The target is a TPR domain-containing protein from Brachyspira.

Target sequence: MKKTIIFLLFICNIIAFSQENFTVPITPSKDQELDKAAGYSTTLSKFDGSMNAYIRLKAYINILDSKGMAALKQHPSYPKLGDVYMYGAIYLTKEFKEDKIIELYKKALELRADPNSNYQLASIYKRKFDAAVKKNDSEKEQEYGKNVYEYLNKYIVLSGNNSKKYQEILEYFSAYK

Starting minibinder sequence: DLEVAEEFFDVELGIDDEEEYDDETRDIIYIMQLLFVQLLRAKAAGDEAEIERAKKELRRYMRKFRRAMRRR

Co-folded model of the target and the binder:
Amino acid sequence: MKKTIIFLLFICNIIAFSQENFTVPITPSKDQELDKAAGYSTTLSKFDGSMNAYIRLKAYINILDSKGMAALKQHPSYPKLGDVYMYGAIYLTKEFKEDKIIELYKKALELRADPNSNYQLASIYKRKFDAAVKKNDSEKEQEYGKNVYEYLNKYIVLSGNNSKKYQEILEYFSAYK
Amino acid sequence: DLEVAEEFFDVELGIDDEEEYDDETRDIIYIMQLLFVQLLRAKAAGDEAEIERAKKELRRYMRKFRRAMRRR
Repeated sequence: MKKTIIFLLFICNIIAFSQENFTVPITPSKDQELDKAAGYSTTLSKFDGSMNAYIRLKAYINILDSKGMAALKQHPSYPKLGDVYMYGAIYLTKEFKEDKIIELYKKALELRADPNSNYQLASIYKRKFDAAVKKNDSEKEQEYGKNVYEYLNKYIVLSGNNSKKYQEILEYFSAYK
Repeated sequence: DLEVAEEFFDVELGIDDEEEYDDETRDIIYIMQLLFVQLLRAKAAGDEAEIERAKKELRRYMRKFRRAMRRR
């Protein structure tokens, strides 16, 4: 049963890759595989959550990883490639360890100055900071507090969302920069 | 939109990484994160109808999350 289902899902994903057609225009390049990944990114705002959708998402992340960041940055639609990483971090939280999720958000940020990826990293590091404080781990407290400051500040700058509450949090964490 | 973003930040900071949430609660968390991305992108695009839709849905799911947390 499991082998048959996995095999059918694999075949379905191969067929889906070959038949993909996206309505949002993508600037063509010499790398058709990256062109398809950029087009694929436009579907991720309405991710359906099916097993096939998760398999396809992981497959595209593997494609991007295999090309390397330098190649991704040269693609004419590189910000859309960054969106594959950003949505990957959101949708694959249950399947990946936290360090991998952090890596995906950081890769997304290398390709697009995205307020959400900064926001999520700030939130992740704030939770890690709180845990370090509870454990009296001053070295981790300093490390994680610095990351909270850096990512929250970038989120505020990029989003224009600069409230008194956010400034109070930044002021608290400014001691860690 | 600023008010909703502040509220969601507080909700995310209250998530306990060591807490084992059931599948329904984890799905609510994923949906809130997706809606927040949609809101940010709609604001950048100036799409007023999408801004209002995403704000309403994000508030709805934050209420679902708070209700789920009260039952624990």

All structures and effects on binding described here are computed predictions, presumably reasonable estimates but not measured results.

## Design 1: E18D

E18D shortens an acidic residue in the binder's loop that has no stable contact with the target. Binding after E18D is predicted to be weaker than in the starting design. The variant cannot be placed reliably on the target, and the contacts do not explain why. The starting design remains the parent, meaning the best design so far and the one on which the next mutation is made.

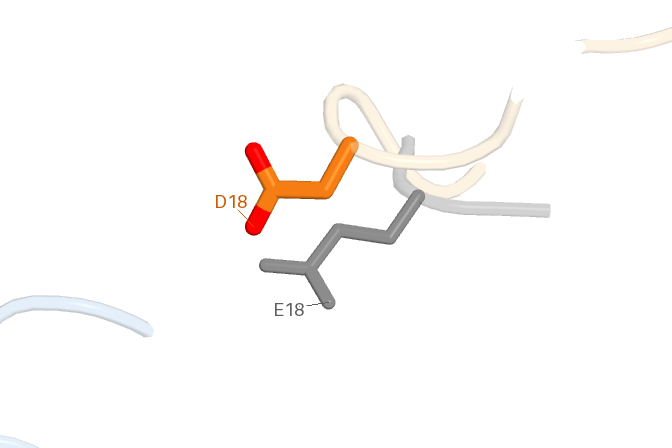
Close-up of binder mutation E18D, with the old side chain in gray and the new one in orange; target residues are blue in the close-ups, though none is near enough to appear here. Dashes in these pictures mark polar contacts in a single prediction; a bond that most other predictions lack is treated as absent in the text.

## Design 2: V37M

V37, in the binder's second helix, rests against target M86 and N116. Predicted binding by the V37M variant trails far behind that of the parent, and no dependable model of the complex emerges. Methionine is hydrophobic like valine but longer and more flexible, so the site may have room only for a compact side chain. V37 is retained.

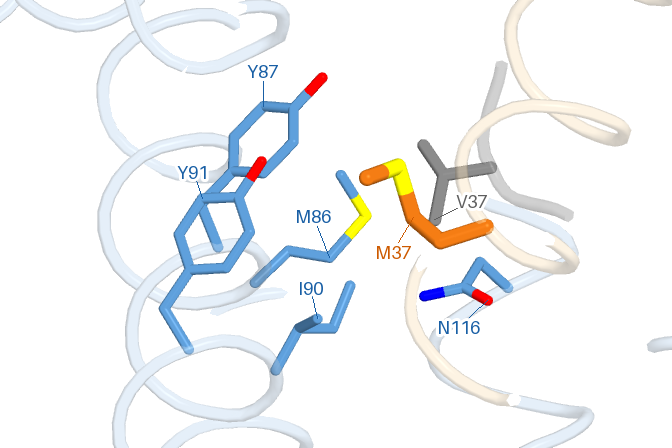
Binder mutation V37M, with target M86, Y87, I90, Y91 and N116.

## Design 3: F8V

F8V removes an aromatic ring from the binder's first helix, where F8 lies against target Y119 and also forms a backbone hydrogen bond with it. After F8V, the binder is expected to bind much more loosely, and its position on the target becomes uncertain. Valine offers less surface than phenylalanine and is less suited to a helix, either of which could unsettle this segment. The mutation is discarded.

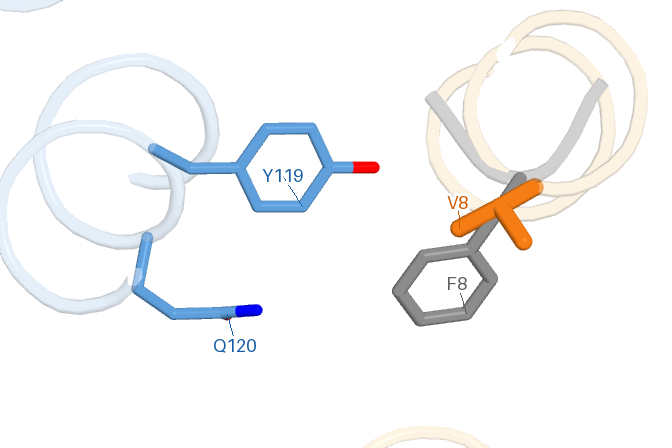
The F8V variant superimposed on the parent's pose, with target Y119 and Q120.

## Design 4: Q33V+L34T

These mutations alter neighbours in the binder's second helix: Q33 grazes target I90 and Q120, while L34 sits against target Y87 and Y91. With Q33V+L34T present, the binder's hold on the target is predicted to loosen greatly. No well-defined complex is obtained. The small, polar threonine may cover the two tyrosines poorly, and valine lacks the hydrogen-bonding amide of glutamine, but the two effects cannot be separated. Neither mutation is kept.

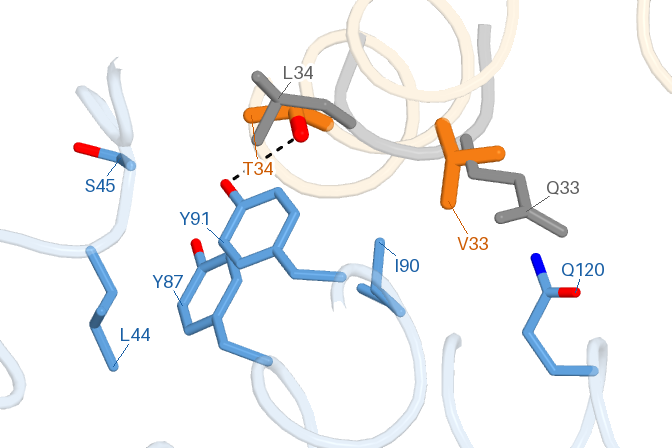
Binder mutations Q33V+L34T, with target L44, S45, Y87, I90, Y91 and Q120.

## Design 5: L2E+E18D

L2E places an acid near the start of the binder's first helix, where leucine contacts target N161, and E18D again shortens the loop residue that has no steady partner. The binder bearing L2E+E18D is predicted to stick to the target better than the parent.

Binder E2 still contacts target N161, and binder D18 remains without a stable contact. Elsewhere, binder A5 gains a backbone hydrogen bond to target Y119 and binder F9 reaches target S123, while binder E12 loses its packing against target Y119 and binder R26 approaches the like charge of target K94. Because E18D alone is unfavorable, the gain probably stems from L2E, at least in this pairing. Glutamate generally suits the exposed amino-terminal end of a helix, and it may also match this polar target loop better than leucine does. Both mutations pass into the new parent.

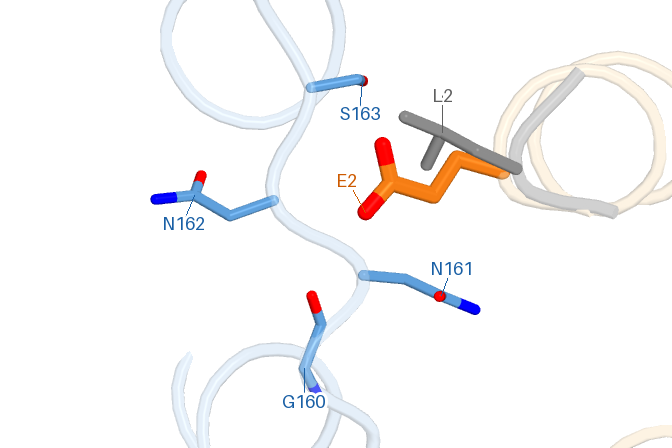
Binder mutation L2E, beside target G160, N161, N162 and S163.

## Design 6: E12D+L34G

In the first helix, binder E12 hydrogen-bonds to target Q120 and has a backbone hydrogen bond with target R127; in the second, binder L34 covers target Y87 and Y91. Binding after E12D+L34G is computed to be far weaker, with no trustworthy bound arrangement. Glycine removes the leucine side chain and tends to destabilize helices, while aspartate has less reach than glutamate. Either could be responsible, and the parent is unchanged.

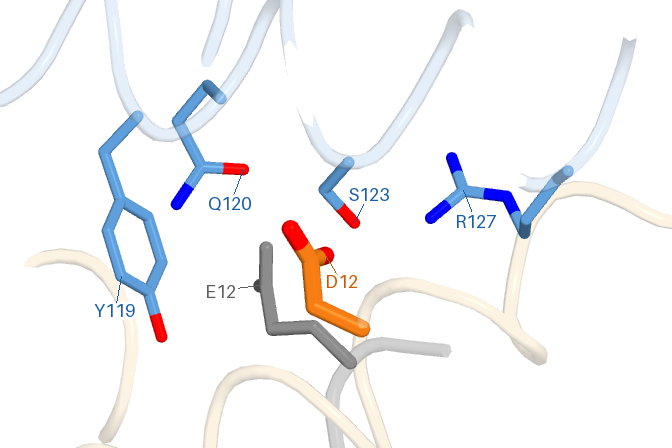
Binder mutation E12D, with the variant overlaid on the parent's pose, near target Y119, Q120, S123 and R127.

## Design 7: I15Y+V37M

Binder I15, in the loop, only brushes target R127, whereas binder V37 is seated against target M86, Y87 and N116 in this parent. Modelled binding by the I15Y+V37M variant falls far short of the parent's. Its placement is too uncertain for new contacts to be assigned. V37M alone already causes a large predicted loss and may suffice to explain this one, so little can be inferred about the tyrosine. Both are dropped.

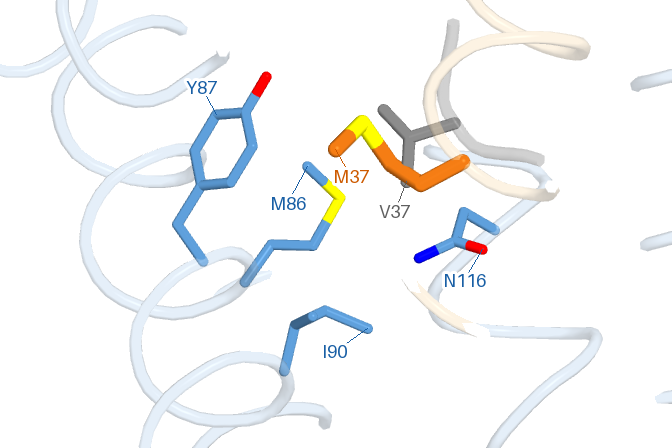
Binder mutation V37M, among target M86, Y87, I90 and N116.

## Design 8: E6Q+E12S

This pair removes two negative charges from the first helix. Binder E6 lies against target S163, K165 and Y166, with a hydrogen bond to S163 and a backbone hydrogen bond to Y166, and binder E12 bonds to target Q120 and R127. After E6Q+E12S, the binder is predicted to bind far more loosely.

Binder Q6 keeps the hydrogen bond to target S163 and still touches target Y166, but loses the K165 contact and the backbone bond. Binder S12 retains only the backbone bond to target R127. Plausible causes are the loss of an acid near a lysine and a side chain at position 12 too small to fill its site, although neither is isolated. The parent stands.

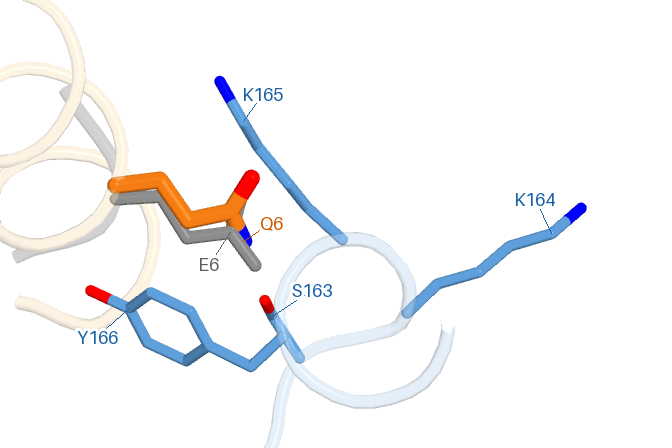
Binder mutation E6Q, with target S163, K164, K165 and Y166.

## Design 9: L34M

L34M exchanges the binder's branched leucine, which contacts target Y87 and Y91, for an unbranched side chain of similar volume. With L34M present, the binder's modelled hold loosens sharply, and the complex no longer has a clear geometry. Hydrophobicity alone therefore seems insufficient here; the shape of leucine probably matters for the fit against the two rings. L34 stays.

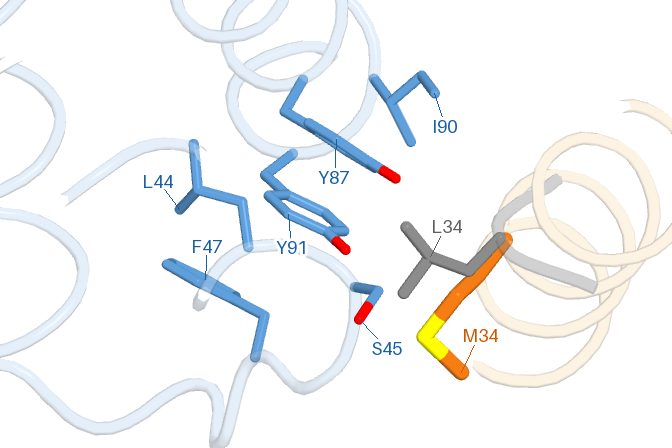
Binder mutation L34M, with target L44, S45, F47, Y87, I90 and Y91.

## Design 10: F9Y

F9Y adds a hydroxyl to binder F9, a first-helix residue that contacts target Y119, S123 and I169 and shares a backbone hydrogen bond with Y119. The binder bearing F9Y is expected to stick far less well than the parent. No reliable binding mode is found. The tip of the ring may be enclosed, so that a hydroxyl would either clash or be buried without a partner. The mutation is not kept.

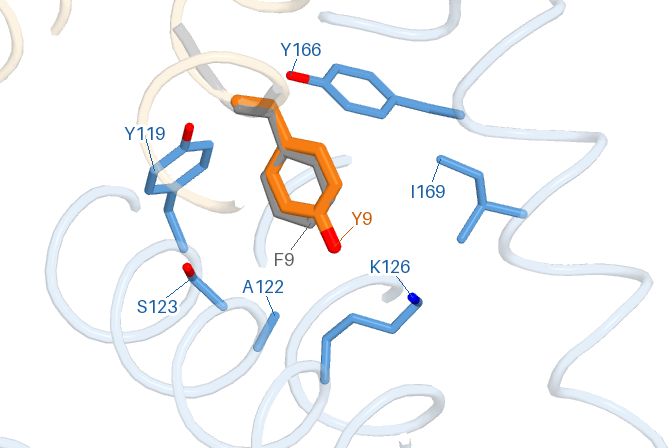
Binder mutation F9Y, with target Y119, A122, S123, K126, Y166 and I169.

## Design 11: E12L

E12L puts a hydrophobic side chain in place of the binder glutamate that hydrogen-bonds to target Q120 and makes a backbone bond with target R127. Binding after E12L is predicted to be much stronger.

Binder L12 gives up the hydrogen bond to target Q120, keeps the backbone bond and settles against target Y119 and S123. The adjacent binder L13 also gains contact with target S123. This face of the target helix apparently rewards nonpolar coverage more than a hydrogen bond, perhaps because leucine avoids the cost of partly burying a charge. The shorter, polar aspartate and serine would not supply such coverage, though each appears only alongside another mutation. The E12L variant becomes the parent.

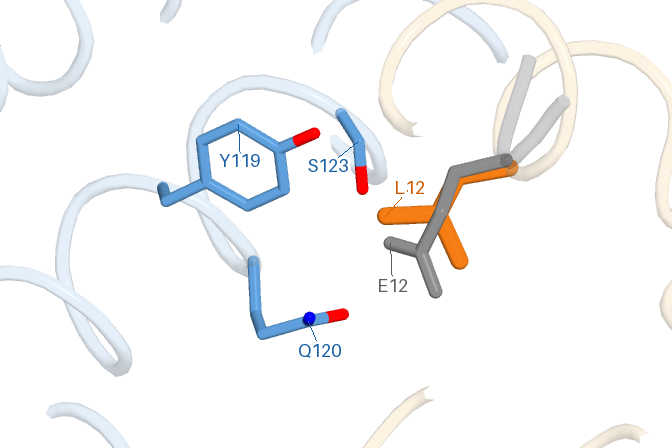
Binder mutation E12L, with target Y119, Q120 and S123.

## Design 12: F8R

F8R introduces a long, positively charged side chain where binder F8 leans on target Y119. Computed binding by the F8R variant lags far behind that of the parent, and its orientation on the target is unresolved. Arginine forms helices readily, so together with F8V this result suggests that the large nonpolar ring itself is useful, whether for contact or for the binder's own packing. F8 is retained.

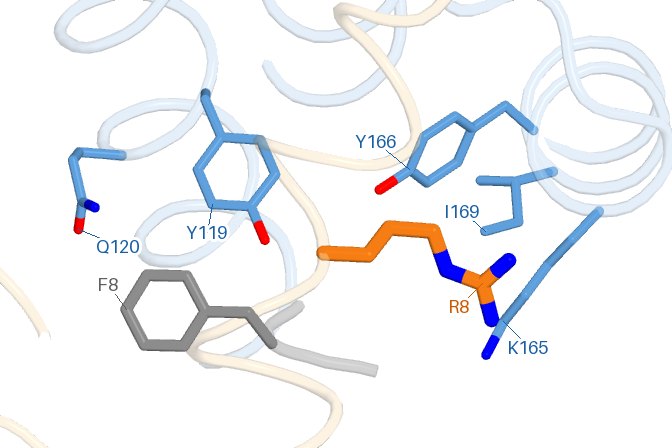
The F8R variant superimposed on the parent's pose, with target Y119, Q120, K165, Y166 and I169.

## Design 13: A5R+D10W

Both mutations enlarge residues of the first helix. Binder A5 makes backbone hydrogen bonds with target Y119 and Y166, and binder D10 forms a salt bridge with target K165. After A5R+D10W, the binder is expected to bind much more loosely, and it cannot be positioned with confidence. Arginine may crowd a close approach that alanine permits, and tryptophan cannot maintain the salt bridge, but their shares of the loss are unknown. Neither is carried forward.

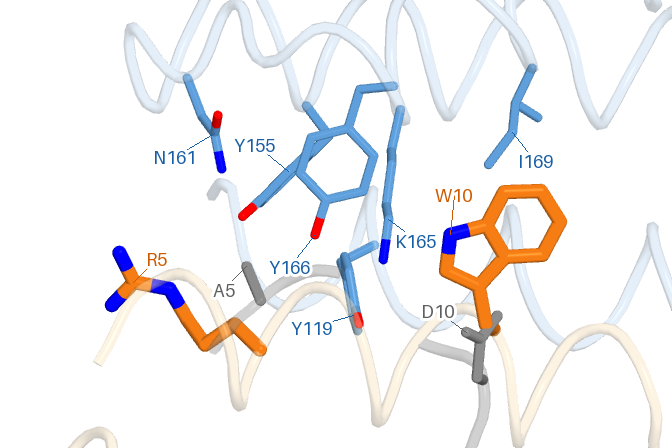
Binder mutations A5R+D10W, with target Y119, Y155, N161, K165, Y166 and I169.

## Design 14: E2M+I15V

In the parent, binder E2 contacts target N161 and S163, and binder I15 makes only glancing contact with target R127. With E2M+I15V present, the binder's hold is predicted to slacken greatly.

Binder M2 touches only target N161, as the original leucine does, while binder V15 makes a backbone hydrogen bond with target R127. The result agrees with a preference for glutamate over a hydrophobic residue at position 2, but these modest contact changes hardly explain its size, and I15V may contribute. The parent is kept.

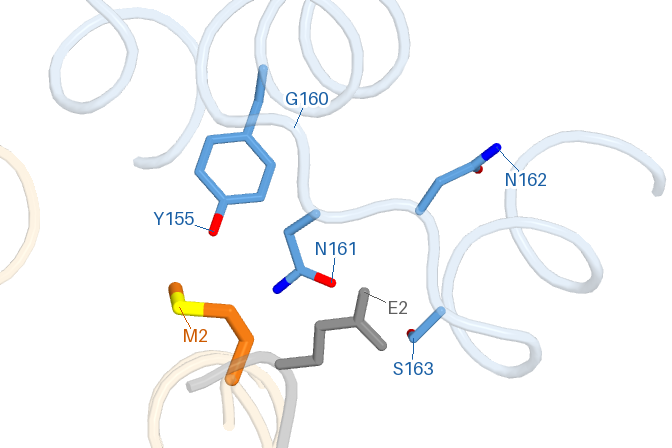
Binder mutation E2M, with target Y155, G160, N161, N162 and S163.

## Design 15: D17L

D17, in the binder's loop, forms a salt bridge with target R127 but also lies close to the negative charge of target E98. The binder bearing D17L is predicted to stick to the target better than the parent.

Binder L17 nestles against target E98, I101 and I124. Binder D18 now hydrogen-bonds to the backbone of target E98, and binder L12 and D27 gain contacts with target Q120 and F47, respectively. In exchange, binder A5 loses its backbone bond to target Y166, and binder E6 and F8 lose their respective packing against target S163 and Y119. Relieving the repulsion and covering two isoleucines probably outweighs the lost salt bridge. D17L is kept.

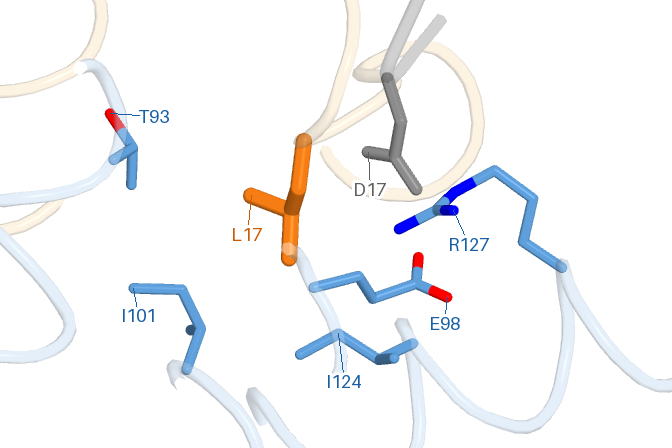
Binder mutation D17L, with target T93, E98, I101, I124 and R127.

## The resulting design and the target's preferences

The best design of the series is design 15, which carries L2E+E12L+D17L+E18D and is predicted to bind far better than the starting design, through a confidently modelled interface.

Final sequence: DEEVAEEFFDVLLGIDLDEEYDDETRDIIYIMQLLFVQLLRAKAAGDEAEIERAKKELRRYMRKFRRAMRRR

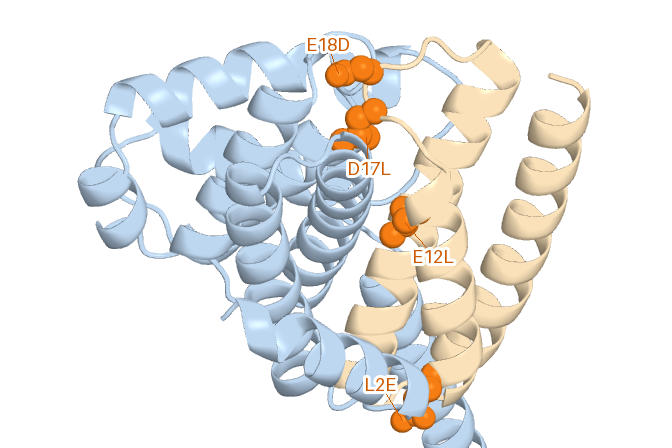
The whole final complex, with the target in pale blue, the binder in pale orange and the side chains that differ from the start as orange spheres.

The predictions favor a binder whose first helix covers target Y119, A122 and S123 with nonpolar side chains: phenylalanine at position 9 and leucine at 12, supported by L13. They also favor phenylalanine at binder position 8, although its packing against the target is absent from the final model. In the binder's loop, leucine at 17 suits target I101 and I124 better than an acid placed beside target E98. Toward the target's polar stretch from N161 to K165, the favored designs present the acids E2, E6 and D10 and a small A5, with the last three examined only in paired mutations.

On the binder's second helix, the predictions favor leucine at 34 against target Y87 and Y91, and compact valine at 37 against target M86 and N116. Binder Q33 hydrogen-bonds to target Y105 and Q120. Binder Y30, F36 and L40 add packing and binder R41 forms salt bridges with target D83 and D114, but these four positions are not varied.

The changes to avoid, according to the predictions, include seemingly conservative ones, namely methionine at binder position 34 or 37 and tyrosine at 9, as well as valine or arginine at 8. Overall, they favor closely fitting hydrophobic side chains against the target's central helical surface, with acidic residues reserved for its polar edge.